The binder covers a patch on an ASCH domain-containing protein from Pyrobaculum where a run of hydrophobic strand residues is bordered by loops carrying both nonpolar and charged side chains. The starting design, a helical minibinder of 92 residues, lays its first two helices and the loop between them across this surface. All structures and binding outcomes described here are computed, and none comes from an experiment.

Target sequence: MVKSRSTSDVEENPPPSRRYILMSIKPRFGWEILSGRKKYELRRLAGPLVEPGDVVYLYFTKPTAAVAGRFTAGVVFVAPPSNIPQLLAELGDVGVGGEDMEYVRGARYAMLIQVREHAQCRAPVKLSDLGLRPPPSYRRLDRYMGARLDELCEPPPKPGT

Starting binder sequence: MSPEEKRREFEKRLKQAEFFLGIALADPELSAETIRDILRIHIRNIFPDMSDEEVEELLEELVREVEEAGDDVEEGVRRVLRRFAEMFRRRQ

Folding the sequences together gives this model.
Amino acid sequence: MVKSRSTSDVEENPPPSRRYILMSIKPRFGWEILSGRKKYELRRLAGPLVEPGDVVYLYFTKPTAAVAGRFTAGVVFVAPPSNIPQLLAELGDVGVGGEDMEYVRGARYAMLIQVREHAQCRAPVKLSDLGLRPPPSYRRLDRYMGARLDELCEPPPKPGT
Amino acid sequence: MSPEEKRREFEKRLKQAEFFLGIALADPELSAETIRDILRIHIRNIFPDMSDEEVEELLEELVREVEEAGDDVEEGVRRVLRRFAEMFRRRQ
Repeated sequence: MVKSRSTSDVEENPPPSRRYILMSIKPRFGWEILSGRKKYELRRLAGPLVEPGDVVYLYFTKPTAAVAGRFTAGVVFVAPPSNIPQLLAELGDVGVGGEDMEYVRGARYAMLIQVREHAQCRAPVKLSDLGLRPPPSYRRLDRYMGARLDELCEPPPKPGT
Repeated sequence: MSPEEKRREFEKRLKQAEFFLGIALADPELSAETIRDILRIHIRNIFPDMSDEEVEELLEELVREVEEAGDDVEEGVRRVLRRFAEMFRRRQ
């Protein structure tokens, strides 16, 4: 396939790539996200930063052991854990408390990630079916694997307008 | 959103950026790569509809501003906030 193409014709540019994160989460906390009770997710800064607009796929750890849903990251705050309590006080009751704070204890920085557009997958997606391993906390996915998860998860659209 | 609501939201995000960038830029143990990522996060917080290309263009400007301020953290933050304010005005 070596035919040249005219650059003046309609060029099929790829759509802007979505950015994808695969994040491990205990099922209890994962269901708090997918129910809307947990409006922010708190993580240690232990790798690439999650950015506003990232699509975050949630791998629910055992016993579920599958991707069960996703959310879109909204506003992201990057701060030492000592600054998080005051930020949470300003945000109000957002489903982040002492148990979440224990996970960031001792880190130099944490991310407080707003949960937007959460959605459950139509059916759980096993990572082994994709040749992926569960991340220790979270990691970035390439866009091809992210698009594959979009297909397999098939989250229903949000109700209403 | 009304113009007044947009301005209030911008001012809120600008105050947040001032506070958290002040902490990050004062930390000598953060890598240049991490500082760049934190700057990108603030661009996206403030301008959620900005294209990826525009985000990277603004990011390169902000990195230059911080580098030119050197060890003067307060000046670095002030330069970044000024660039955010200039960009907000352009997008009115």

The middle of the patch is the target strand running from V75 to A79. From the binder's first helix, R13 rests on target V75, Q16 and F20 on F77, and I23 on P80 and Y109. In the binder's loop, D27 and E29 form salt bridges with target R108, while D27 and L30 engage target Y109. The second helix sets I38 and I41 against nonpolar surface, hydrogen bonds through N45 to the backbone of target V76, and pairs R40 and R44 with target E51.

Each design below is made from the template, meaning the best design so far, and is compared with it. Mutations always refer to the binder.

The first design carries T34S/R40N, and its predicted binding is greatly reduced. Both positions lie in the second helix. Binder R40 lies against target E51 and forms a salt bridge with it, whereas the shorter, neutral asparagine has no lasting contact. S34 only grazes target R28, and the binder as a whole adopts a different pose. Loss of the charge pair is a plausible cause, although the two mutations are not tested apart.

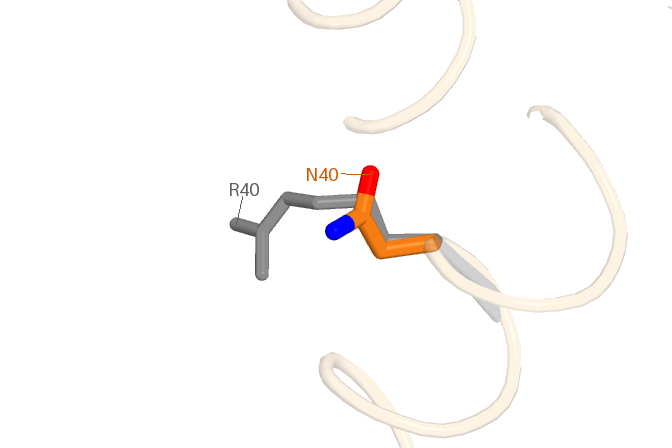
R40N is shown with the old binder laid onto the new pose and no target residue near enough to draw; in the close-ups, old side chains are gray, new ones orange and target residues blue. Here and below, any dashes link polar atoms that lie close in one sampled model; the text counts only contacts that most of the models share.

I38W/R44W, also in the second helix, is predicted to destabilize the complex severely. In the template, I38 sits on target V78, while R44 touches target R19 and P52 and pairs with E51. The variant cannot be placed reliably on the target, so its new contacts are unknown. Two bulky indole rings may be more than this face of the helix can accommodate.

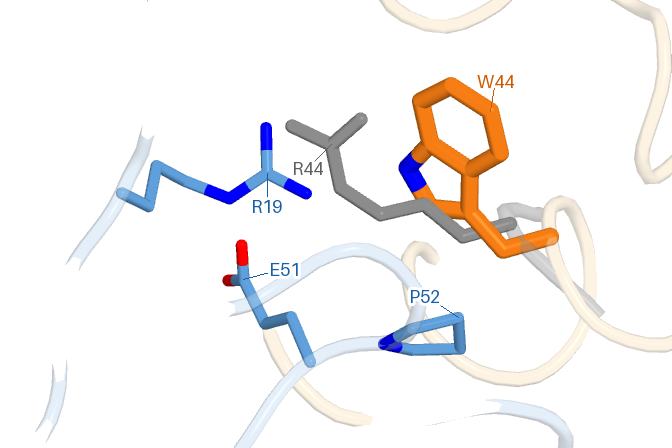
R44W is shown with target R19, E51 and P52.

With L30W/R44W, predicted binding again falls sharply. Here the second tryptophan replaces the loop leucine that leans on target Y109, and again no dependable pose emerges. The shared R44W casts suspicion on a large ring at position 44, but in both designs its partner mutation also alters an interface residue.

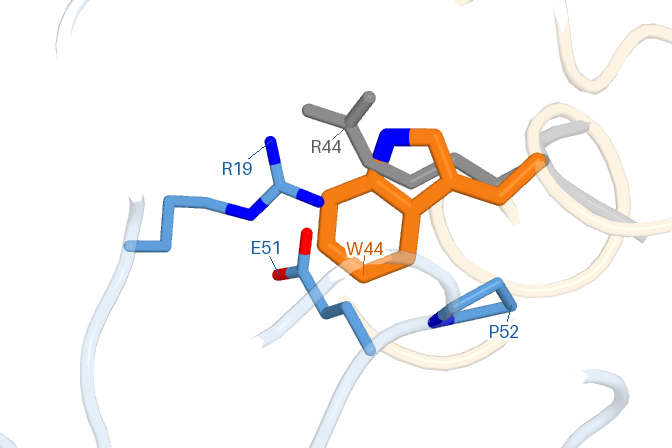
R44W is shown with target R19, E51 and P52, with the variant laid onto the template's pose.

A24M/R44Q also brings a large reduction in predicted binding. Binder A24, in the first helix, only brushes target Y109, and methionine needs considerably more room. Glutamine at 44 is modest in size but cannot form a salt bridge with target E51. Without a trustworthy pose, crowding and loss of charge cannot be told apart, and the starting design remains the template.

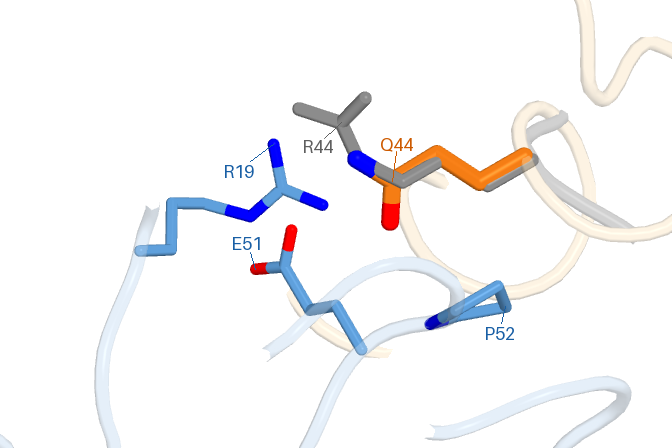
R44Q is shown with target R19, E51 and P52, with the variant laid onto the template's pose.

The design with L25I/H42Y has improved predicted binding and becomes the template. Position 25, in the first helix, makes no persistent target contact as either residue. In the second helix, H42 has none either, but the longer tyrosine forms a hydrogen bond with the backbone of target V78. Meanwhile, binder E29 loses its salt bridge to target R108. The new hydrogen bond is the visible gain, though this pair alone cannot show that it causes the improvement.

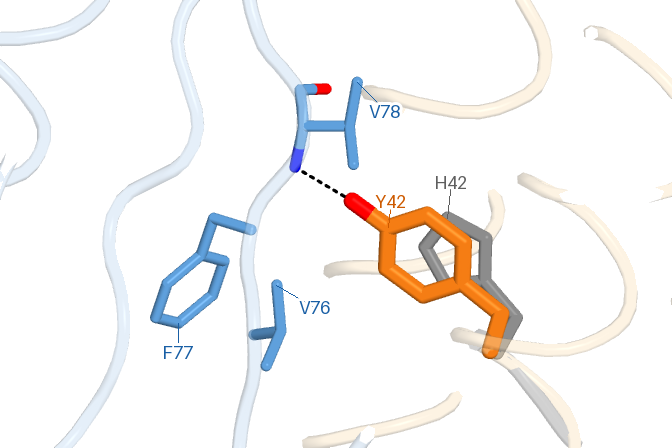
H42Y is shown with target V76, F77 and V78.

Q16E/R78E leaves predicted binding essentially unchanged and is not kept. Glutamate at 16 lies on target F77 just as glutamine does, which suggests that the contact depends on their similar shape more than on charge. Binder position 78, in the fourth helix, stays clear of the target before and after its charge is reversed.

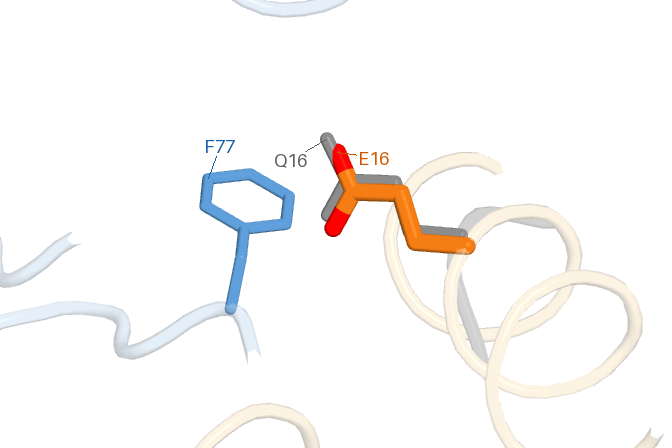
Q16E is shown with target F77.

L39I/R44K is predicted to stabilize the complex, and both mutations are carried forward. Position 39, in the second helix, has no regular contact with the target in either form. Lysine at 44 keeps the salt bridge to target E51 and the contact with P52, and in this model it avoids the arginine's close approach to the positively charged target R19. Binder D52, however, loses its salt bridge to that same R19. Reduced repulsion may contribute, but so may an effect of I39 on packing within the binder.

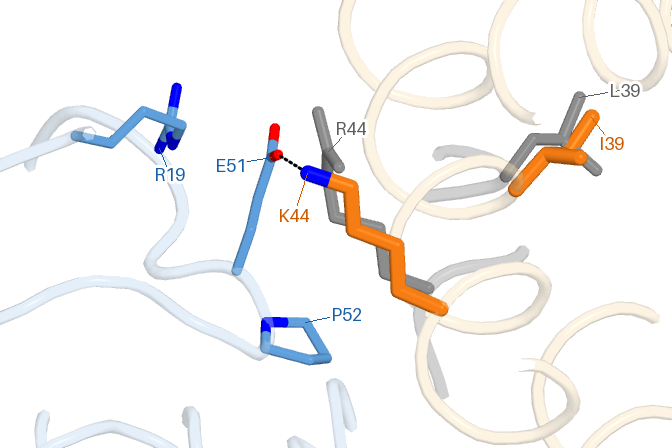
R44K and L39I are shown with target R19, E51 and P52.

The single mutation A26G makes no appreciable difference to predicted binding, so the template stands. Neither residue at this position in the first helix holds a contact with the target, and the added flexibility of glycine appears to be tolerated.

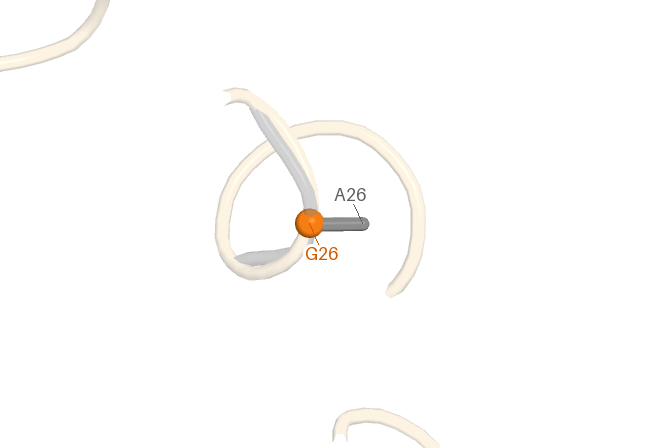
A26G is shown with no target residue near enough to draw.

For F20E/D37V, predicted binding is likewise about unchanged, and neither mutation is retained. In the template, F20 spreads over target F77, A79, N83 and L87. Glutamate keeps only the contact with A79, while making a hydrogen bond to N83. In the second helix, valine replaces an aspartate that sits unfavorably near target E51, and it nestles against L49 and E51. Each mutation could be neutral, or a loss at one site could offset a gain at the other.

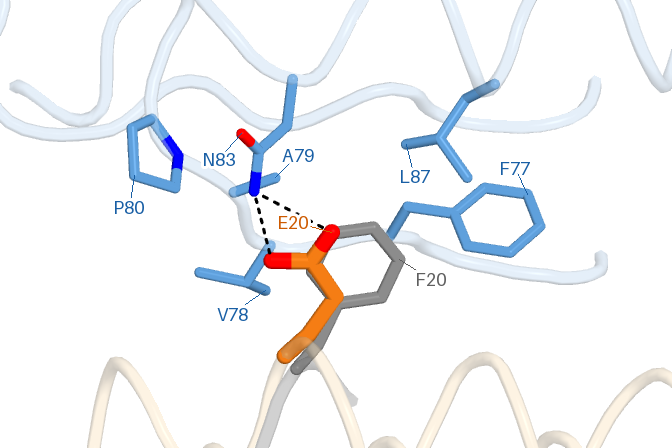
F20E is shown with target F77, V78, A79, P80, N83 and L87.

Combining D27P/K44L reduces predicted binding drastically. Binder D27 forms a salt bridge with target R108 and a hydrogen bond with Y109, while proline can make neither and only skims Y109. Leucine at 44 still touches target P52 but gives up the salt bridge to E51. The disturbance spreads, as binder F20 leaves target N83 and binder Y42 loses its bond to target V78.

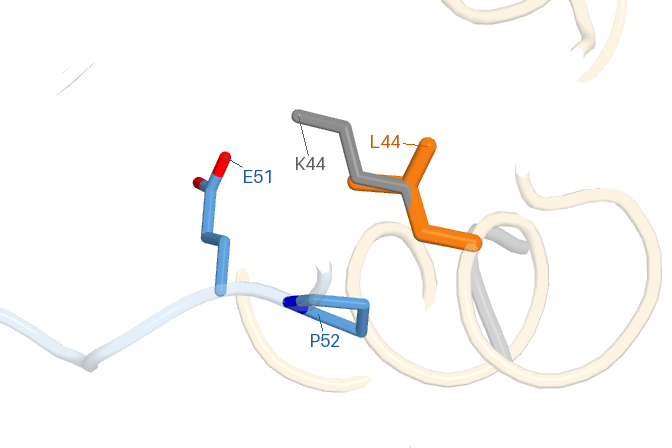
K44L from the double mutant is shown with target E51 and P52.

K44L by itself leaves predicted binding about where it is, and the template keeps its lysine. Leucine again retains target P52 and forfeits the pairing with E51, so this salt bridge appears dispensable, perhaps because binder R40 also serves E51. The comparison points to D27P as the main source of the preceding loss, whether through its missing polar contacts or the constraint that proline places on the loop. It also suggests that lost charge alone does not explain the earlier designs with tryptophan or glutamine at 44.

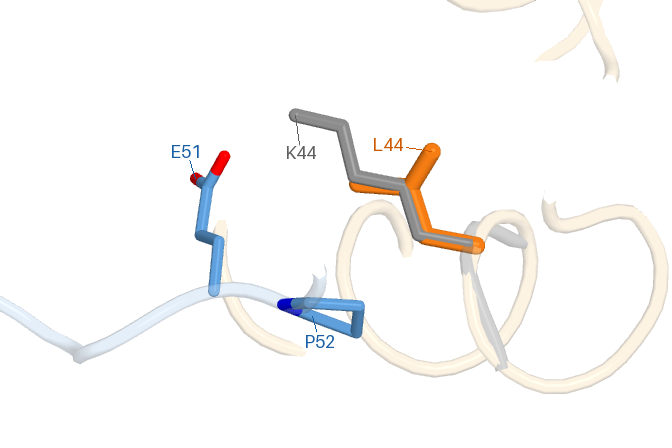
K44L alone is shown with target E51 and P52.

F20Y/D52G is predicted neither to stabilize nor to destabilize the complex and is set aside. Tyrosine at 20 retains target A79, N83 and L87 but no longer meets F77. Binder D52, in the third helix, has only a glancing contact with target S17, which glycine drops. Together with F20E, this suggests some freedom at position 20.

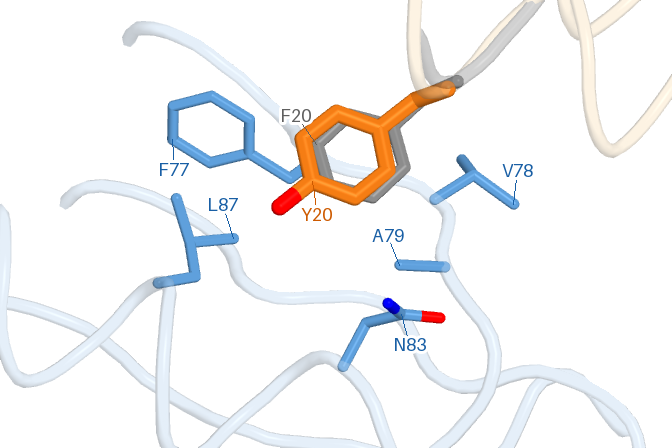
F20Y is shown with target F77, V78, A79, N83 and L87.

A large drop in predicted binding follows F19Q/I41L. Position 19, in the first helix, is peripheral: phenylalanine grazes target N83, and glutamine grazes N83 and Q86. Binder I41, by contrast, fits among target L49, E51, P52 and V76, and leucine retains only V76. Binder F20 also slips off target F77. Leucine has the same volume as isoleucine but branches one carbon farther out, so a poorer fit is the likely explanation, although F19Q may share responsibility.

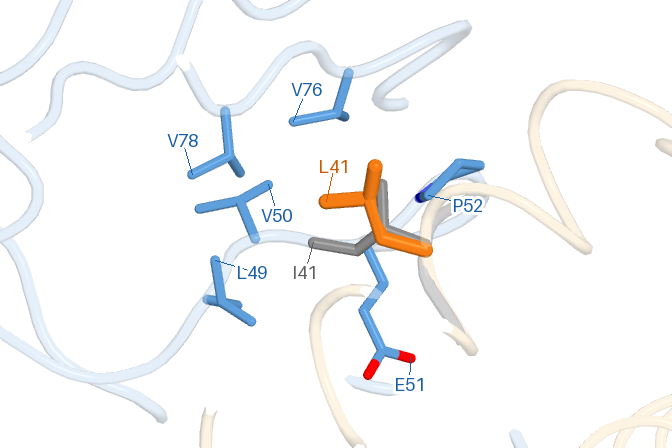
I41L is shown with target L49, V50, E51, P52, V76 and V78.

Y42H restores the original histidine, with predicted binding practically unchanged, and tyrosine stays in the template. The hydrogen bond to the backbone of target V78 disappears at no clear cost. The earlier gain from L25I/H42Y therefore cannot simply be assigned to that bond, and the contacts leave it unexplained.

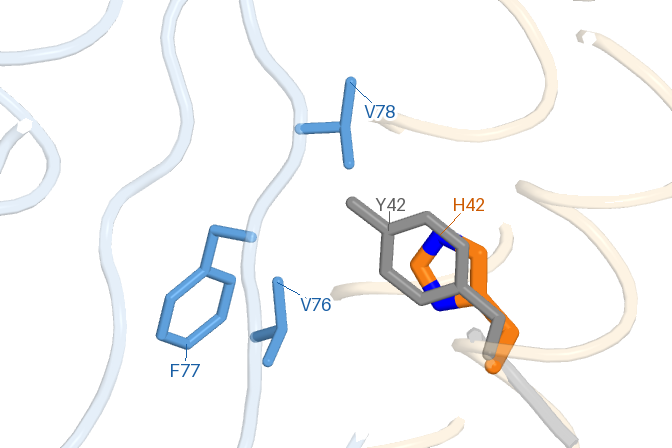
Y42H is shown with target V76, F77 and V78.

D37G improves predicted binding and gives a new template. The aspartate rests on target L49 with its negative charge near target E51. Glycine removes that charge and scarcely reaches L49, while neighboring binder I38 now settles against it. As this is a single mutation, the gain belongs to position 37. Valine also removes the charge, yet gives no net gain alongside F20E, so the room that glycine frees may matter as well as the relief of repulsion.

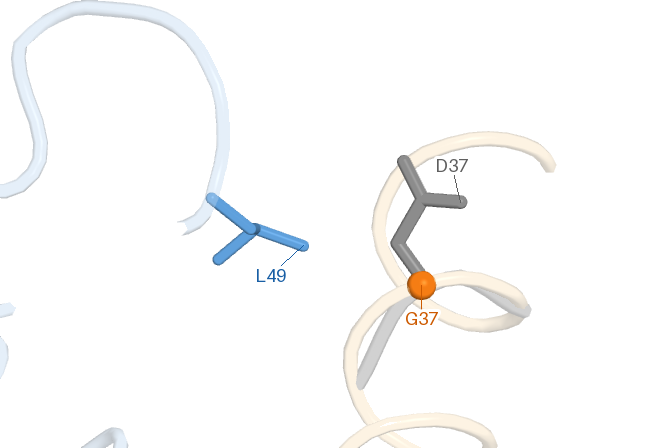
D37G is shown with target L49.

With R13K, predicted binding is effectively the same, and the mutation is not adopted. The arginine in the first helix lies against target V75, whereas lysine makes no sustained contact. This interaction apparently contributes little.

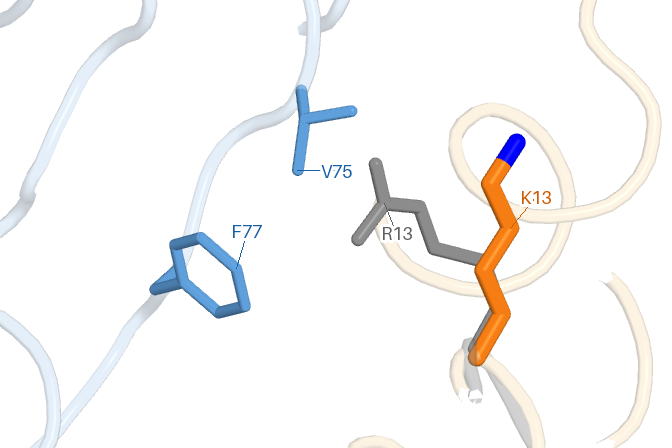
R13K is shown with target V75 and F77.

D27Y/D52N is predicted to destabilize the complex. Tyrosine at 27 still lies against target Y109 but loses the hydrogen bond to it and the salt bridge to R108. Binder I23 also parts from target Y109, binder E29 from R108, and binder F20 from N83. N52 merely brushes target S17. Since position 52 accepts glycine in an earlier design, the loss of D27 is the more probable cause, in agreement with D27P.

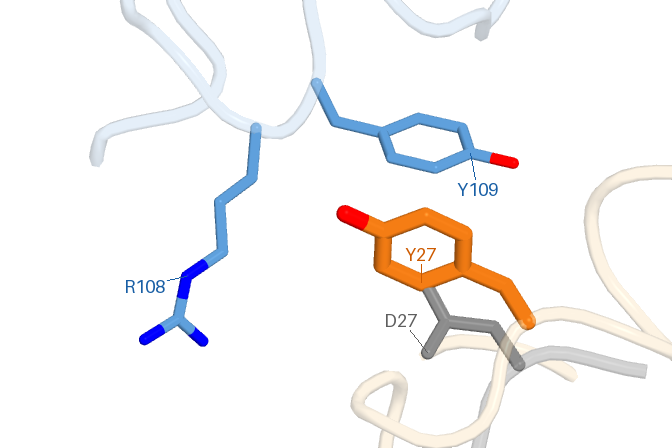
D27Y is shown with target R108 and Y109.

The best design overall is thus the template carrying L25I/D37G/L39I/H42Y/R44K. Its predicted binding is greatly improved over the start, and its interface is modelled with confidence.

Final binder sequence: MSPEEKRREFEKRLKQAEFFLGIAIADPELSAETIRGIIRIYIKNIFPDMSDEEVEELLEELVREVEEAGDDVEEGVRRVLRRFAEMFRRRQ

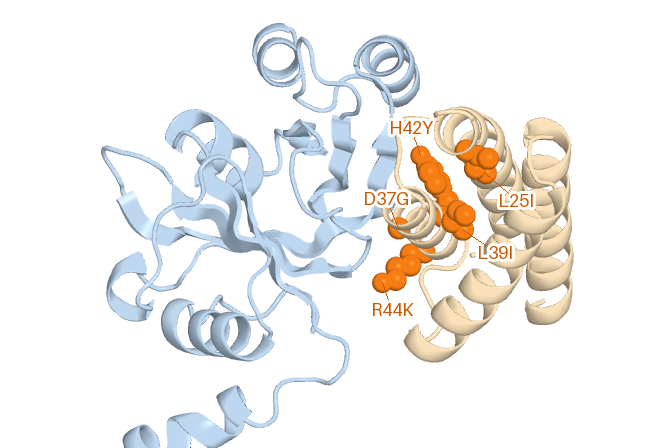
The whole final complex is shown with the target in pale blue, the binder in pale orange and the side chains that differ from the start as orange spheres.

On this target, the predictions favor a closely fitted nonpolar center held between polar anchors. Binder I41 suits the surface formed by target L49, P52 and V76, with I38 beside it on L49 and V78, and a glycine at 37 that keeps negative charge away from target E51. One edge favors aspartate at binder position 27, to engage target R108 and Y109, and the other favors arginine at 40, to pair with target E51. The evidence for positions 27, 40 and 41 comes from double mutants and is strongest for 27. Binder I23, L30 and N45 also belong to the final interface, but their individual contributions are untested.

The predictions allow more latitude at binder positions 13, 16, 20 and 42. Position 44 accepts lysine or leucine against target P52, and the lysine still comes near target R19 in the final model. They argue against an acidic residue at 37 and against replacing D27, and more tentatively against shortening R40, changing the branching of I41 or introducing tryptophan along the second helix and its preceding loop.